Substitutions in a minibinder against an ArsR-type protein

The target was an HTH arsR-type domain-containing protein from Pseudomonadota.

Target sequence: MDKIASTLFGKTRQAVLAWLMQSPEEKYYVRELARLTGISPGTVKYELDNLAEADLVTRVKDGNRVVYQANTYSPVHEELRSIVSKTSGIPLAIGKVLNRFGKKIERAFIYGSMAKGTNQSRSDVDLLVVGEVPFATLVSSLAPLERAIRREINVRLIARQEFADKLRKRDRFLSGLMKGPLIPVIGEAR

Starting binder: MLSFDEQAKAIYRELRARGVSREEAIEILARYIYDSQDISPMDRETARRLAKSLVRQVRFERRR

Co-folded model of the target and the binder:
């Protein structure tokens, strides 16, 4: 969990905003956002309704259900989107880049200070990628994002079978990393 | 035949074997990367970041 976003918005609100602000054109039902965030539908709905009361999110009937969407006409929409994109939106932005590799990347997750919630505002992002991709290509694909967020993304790459083998052999680095906090980016980290 | 990744890592390992410091080896590798791009120009900052990333990856691979 990002320290800036958790301080400004709290845990649930930052998670909801990350999805809404990454794709302002997308409409979401409460249960979709609950699934995407891993937070209960009731808690997500509470935050969405609060955001809608402040006109940061639109709330519209769609038959028997309600859809929510970022309100791009809010006077502070661009400022809010910018804050989110540089904080709680970082994992989703990395995921967007990595998805271009399709099934060649099996798993990816953030570890270290960002995953622990102890990062400073300009701390590096530590990223482990499990997959079969050329390393230089992977790093170069992330470089535009590094510039946009003004943070280095420290990539480590390990092949799928080697990852499994190292965990089975209780490799000190990977075993310790997997026991600590992780932010999933591709697939399930935990 | 060695891929670009393997060629770049081999250069770093050779520099370290010759006693070049880690920081100097990163700068030399960044120059190599920058000078070897013939069809897809890469600015110097990007080449340096790739050099640092390759060195980090070499160190990660050695610990496995």
């Amino acid at each position: 969990m990002d320290k800036i976003a958790s301080t400004l918005f709290g845990k649930t609100r930052q998670a909801v905003l990350a999805w809404l602000m990454q794709s302002p054109e997308e409409k979401y039902y409460v249960r979709e956002l609950a699934r995407l965030t891993g937070i209960s539908p009731g808690t997500v709905k509470y935050e969405l309704d609060n955001l809608a009361e402040a006109d940061l999110v639109t709330r519209v009937k769609d038959g028997n259900r309600v859809v929510y969407q970022a309100n791009t006409y809010s006077p502070v929409h661009e400022e809010l989107r910018s804050i989110v994109s540089k904080t709680s939106g970082i994992p989703l932005a990395i995921g967007k880049v990595l998805n271009r590799f399709g099934k060649k990347i099996e798993r990816a997750f953030i570890y270290g200070s960002m995953a622990k919630g102890t990062n400073q505002s300009r701390s590096d992002v530590d990223l482990l990628v499990v997959g079969e991709v050329p390393f230089a290509t992977l790093v170069s694909s992330l470089a535009p994002l590094e510039r946009a967020i003004r943070r280095e993304i420290n990539v480590r790459l390990i092949a799928r079978q080697e990852f499994a083998d190292k965990l089975r052999k209780r490799d000190r680095f990977l075993s310790g990393l997997m026991k600590g906090p992780l932010i999933p980016v591709i697939g399930e980290a935990r | 035949m060695l891929s670009f990744d393997e060629q770049a890592k081999a250069i770093y390992r050779e520099l370290r074997a010759r006693g070049v410091s880690r920081e100097e080896a990163i700068e030399i590798l960044a120059r190599y990367i920058y000078d070897s791009q013939d069809i897809s120009p890469m600015d110097r900052e990007t080449a340096r970041r790739l050099a640092k990333s390759l060195v980090r990856q070499v160190r990660f691979e050695r610990r496995r």

Every structure and binding outcome here was computed, and none was measured.

The first design carried D5F/K52L. Binder Asp5 had hydrogen-bonded to the backbone of target Phe135 and Ala136 and rested against Phe135, while Lys52 had formed a salt bridge with target Glu152. The pair was predicted to badly underperform the starting binder, which stayed the incumbent, or best design so far. No reliable pose emerged. Both polar links were presumably lost, but their costs could not be separated.

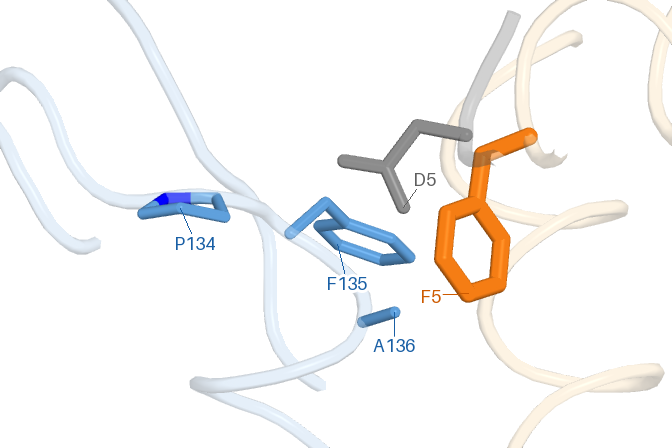
D5F beside target Pro134, Phe135 and Ala136, with the old side chain gray, the new one orange and target residues blue. Each close-up shows one of several predicted models, with close polar atoms joined by dashes; only those that persist from model to model count as bonds in the text.

Next came Q57M/R64H. Binder Gln57 had lain against target Phe135 and Leu157 and hydrogen-bonded to the Leu157 backbone, and the backbone of Arg64 had bonded to target Lys166. With these swapped in, the binder ended up weaker in the prediction. It could not be placed confidently. Methionine lacks glutamine's hydrogen-bonding amide, though either substitution could have been responsible.

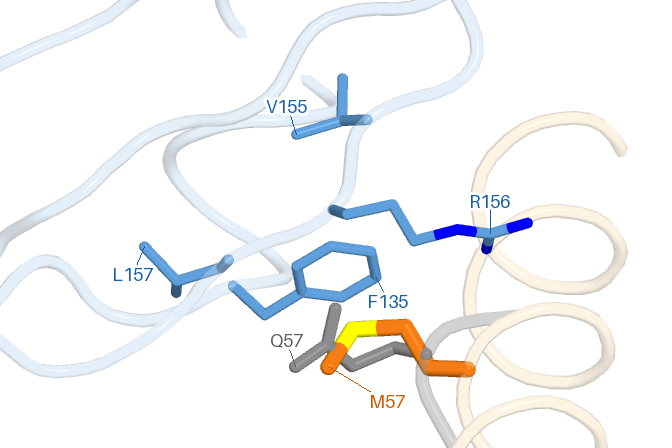
Q57M with target Phe135, Val155, Arg156 and Leu157.

D5P changed only the aspartate that bonded to the backbone of target Phe135 and Ala136. It was predicted to be strongly affinity-reducing, and gave no dependable pose. Those target residues begin a helix, where exposed backbone NH groups welcome an acceptor, so aspartate probably supplied a cap that proline could not.

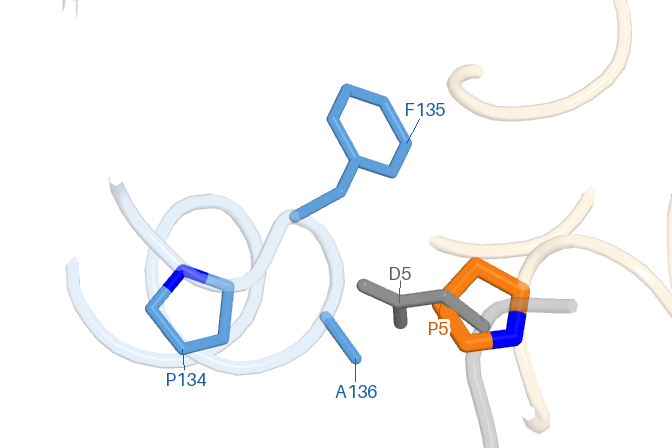
D5P near target Pro134, Phe135 and Ala136.

L50P replaced a leucine in the binder's third helix that had touched target Ala136 and Val139. In the model it fell far short of the incumbent. No convincing complex formed, plausibly because proline both shrank a hydrophobic contact and disrupted the helix.

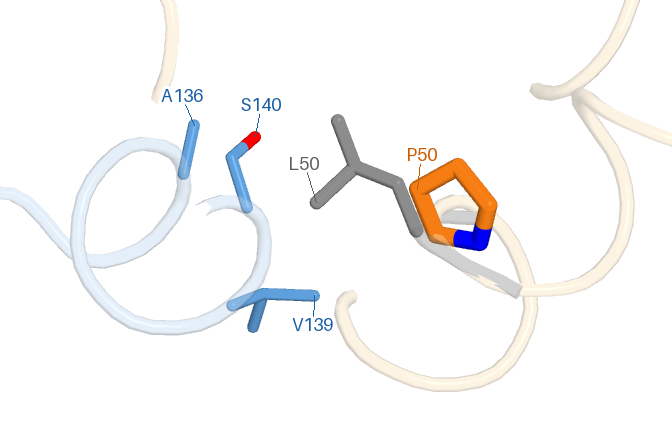
L50P with target Ala136, Val139 and Ser140.

L54T/R56D altered the same helix. Leu54 had contacted target Phe135, and Arg56 had hydrogen-bonded to target Asn154 while pressing against target Arg156. The swap produced a stronger predicted binder, which became the incumbent. Thr54 only grazed Phe135, and Asp56 only grazed Arg156. Elsewhere, binder Thr46 met target Ala143, and binder Arg49 gained a salt bridge to target Glu146 and a bond to the Ile153 backbone, although binder Phe60 left target Leu128 and Ile158. Relieving repulsion between the arginines may have let the helix resettle, but neither substitution was tested alone.

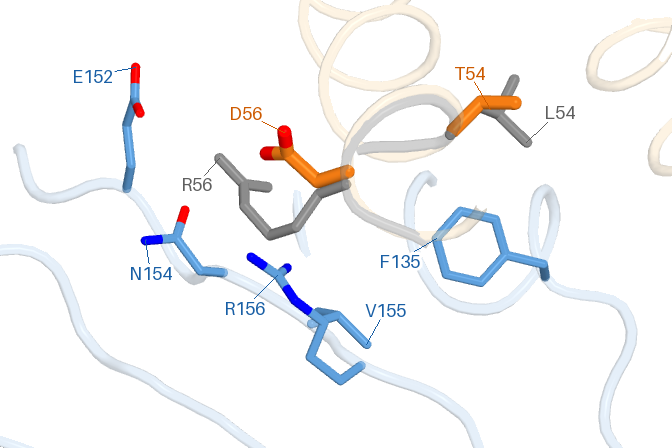
L54T/R56D with target Phe135, Asn154 and Arg156.

R64L changed the binder's terminal residue, which by now touched target Ile158 and Lys166 and paired with Glu162, its positive charge close to that of Lys166. It was computed to be affinity-enhancing and was kept. Leu64 retained the backbone bond to Lys166 and nestled against target Ile158 and Leu174, while binder Phe60 regained target Leu128. Hydrophobic packing and reduced repulsion apparently outweighed the lost salt bridge.

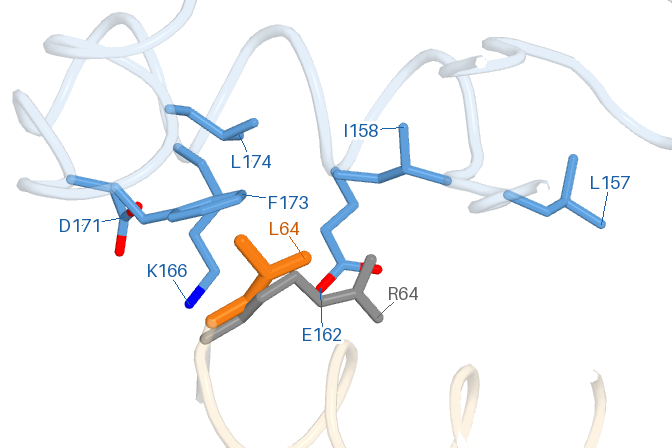
R64L among target Ile158, Glu162, Lys166 and Leu174.

R49E/F60V followed. Binder Arg49 had bridged target Glu146 and Glu152 and bonded to the Ile153 backbone, and Phe60 had sat against target Leu128, Arg156 and Phe173. This design was predicted to underperform the incumbent by a wide margin. Its pose was uncertain. An acid facing two acids and a much smaller hydrophobic side chain were both plausible causes.

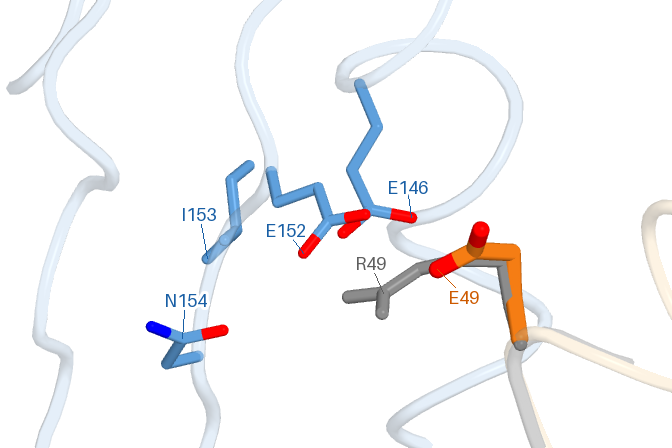
R49E, laid onto the earlier design's pose, with target Glu146, Glu152, Ile153 and Asn154.

R62Q/R63A removed two binder arginines. Arg62 had made no lasting target contact, and Arg63 had leaned on target Phe173. With both swapped, predicted binding ended up about like the incumbent's, and the pair was not kept. Gln62 found no steady partner and Ala63 just brushed target Asp171, suggesting that neither arginine contributed much.

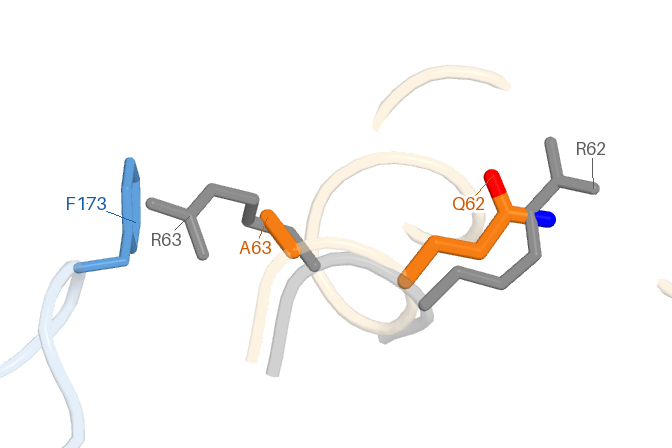
R62Q/R63A near target Phe173.

In E45M/F60E, binder Glu45 had only skimmed target Arg147, whereas Phe60 had engaged target Leu128, Arg156 and Phe173. The prediction marked the pair as severely affinity-reducing. No trustworthy pose resulted. Putting a charge into a largely hydrophobic site seemed the likelier problem, though it was not isolated.

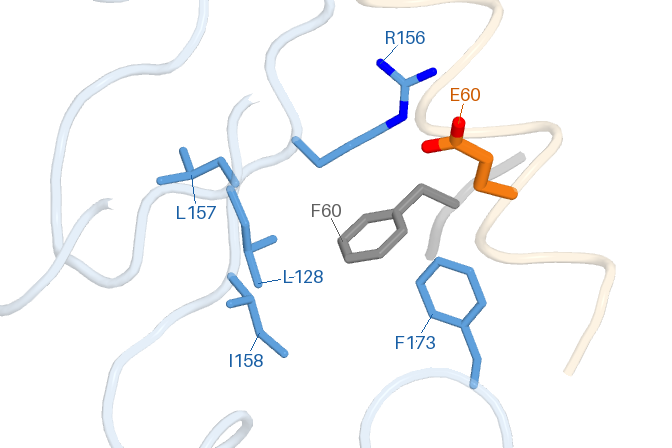
F60E, laid onto the earlier design's pose, with target Leu128, Arg156, Ile158 and Phe173.

Q37E/S53A changed a binder loop glutamine with no steady target contact and a helical serine lying against target Phe135 and Val139. It was predicted to outperform the incumbent, and replaced it. Glu37 stayed free of the target and Ala53 kept the same neighbours, so the contacts did not explain the gain. Alanine's preference for helices and nonpolar surroundings may have helped, but Glu37 could also have contributed.

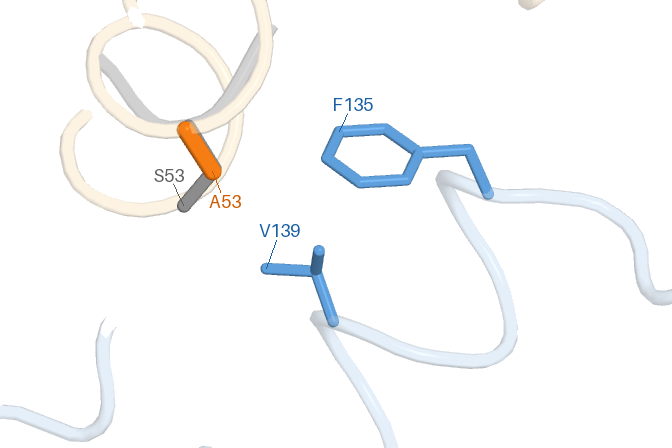
S53A against target Phe135 and Val139.

L50F/F60H altered two hydrophobic binder positions. Leu50 had covered target Phe135, Ala136 and Val139, and Phe60 had met target Leu128, Arg156 and Phe173. The swap left a far weaker predicted binder. Phe50 kept leucine's partners, but His60 held only Arg156, now with a hydrogen bond. Binder Thr46, Ala53 and Leu64 also lost contacts, although Lys52 gained a bond to target Asn154. Crowding at position 50, the more polar ring at 60, or both might account for this.

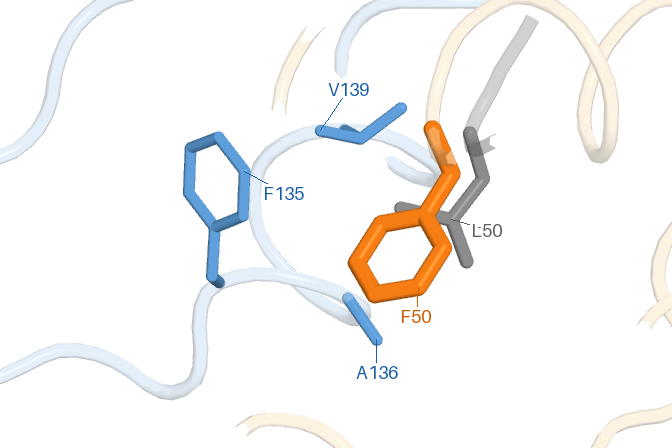
L50F with target Phe135, Ala136 and Val139.

A10L enlarged a residue in the binder's first helix that had no regular contact with the target. It was modelled as roughly affinity-neutral and was not carried forward. Leu10 also stayed out of the interface, probably explaining the indifference, though binder Asp56 settled against target Arg156.

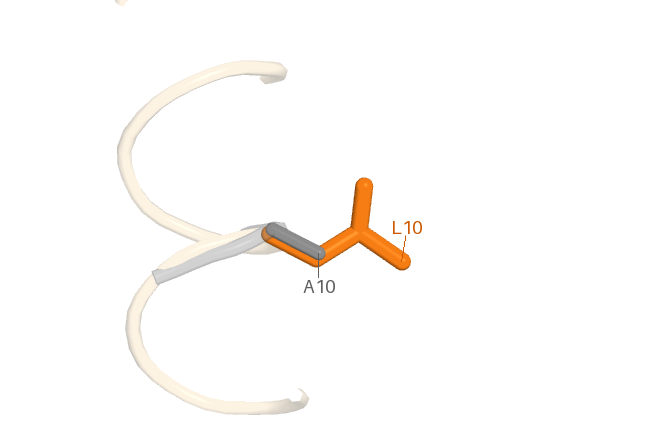
A10L, with no target residue close enough to draw.

D5S revisited the binder aspartate that bonded to the backbone of target Phe135 and Ala136. It was predicted to underperform the incumbent. Ser5 bonded only to Ala136, while binder Phe4 lost target Ala136 and binder Leu50 lost target Phe135. A short, neutral hydroxyl seemed only a partial substitute for the carboxylate cap.

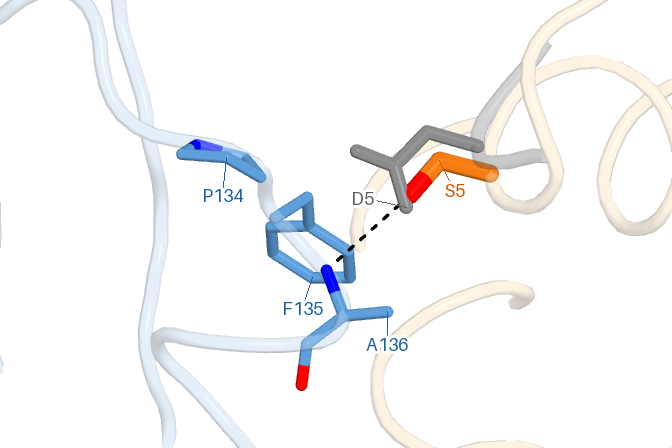
D5S beside target Pro134, Phe135 and Ala136.

F60V alone removed the binder ring that lay against target Leu128, Arg156 and Phe173. With valine swapped in, the binder ended up much weaker by prediction. Val60 reached only Arg156. Binder Arg63 also lost target Phe173, and binder Leu64 lost target Ile158 and Leu174, suggesting that the large ring seated the whole end of the helix.

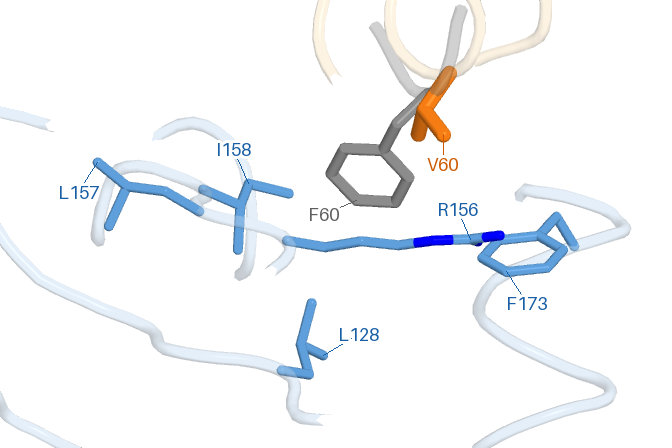
F60V with target Leu128, Arg156, Ile158 and Phe173.

Q57S/F60L changed that ring together with the binder glutamine that touched target Phe135 and bonded to the Leu157 backbone. The pair was computed to be sharply affinity-reducing. Ser57 had no stable contact, Leu60 hardly reached target Arg156, and binder Arg63 and Leu64 lost contacts. Earlier in the binder, Asp43 and Glu45 engaged target Arg147, and Arg49 packed against target Glu146. The shorter side chains may have let the helix tilt, lifting its end away.

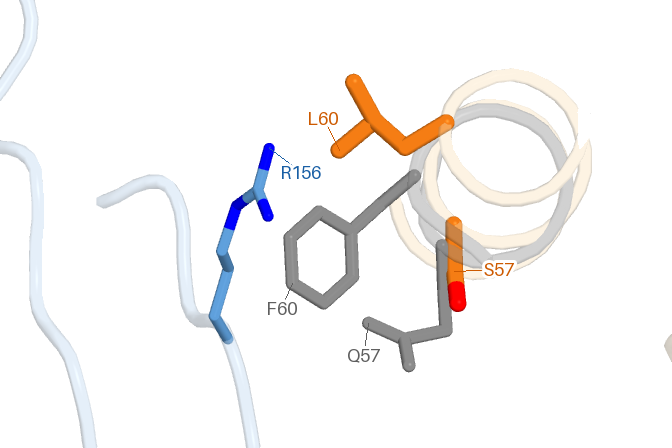
Q57S/F60L near target Arg156, with the old binder laid onto the new pose.

Q57N shortened that same glutamine, the partner of target Phe135 and Leu157, by one methylene. It was predicted to trail the incumbent by a long way. Asn57 kept the Phe135 contact and the backbone hydrogen bond but no longer packed against Leu157, and binder Leu64 lost target Leu174. Reach therefore appeared to matter as well as the amide.

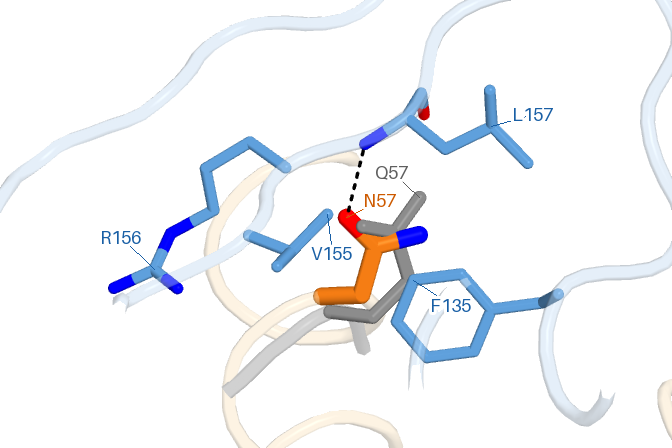
Q57N with target Phe135, Val155, Arg156 and Leu157.

The best design overall carried Q37E/S53A/L54T/R56D/R64L. It had a confidently modelled interface and was predicted to bind far better than the starting binder.

Final binder: MLSFDEQAKAIYRELRARGVSREEAIEILARYIYDSEDISPMDRETARRLAKATVDQVRFERRL

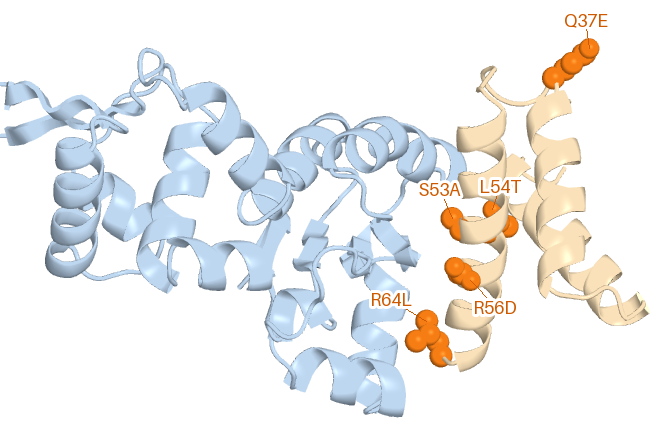
The whole final complex, with the target pale blue, the binder pale orange and side chains that differ from the start as orange spheres.

The predictions favored an interface carried by the binder's third helix, with Asp5 from the first helix bonding to the backbone of target Phe135 and Ala136. The clearest preferences were for that aspartate, a glutamine at 57 long enough to lie against target Leu157, and a large nonpolar ring at 60 for target Leu128, Arg156 and Phe173. Leucine suited position 64, beside target Ile158 and Leu174, and position 50, beside target Ala136 and Val139. Less certainly, since they changed only in pairs, the predictions favored Arg49 facing target Glu146 and Glu152, alanine at 53, and no positive charge at 56 next to target Arg156. They argued against proline at 5 or 50, shortening Gln57, and giving Phe60 a smaller or more polar replacement.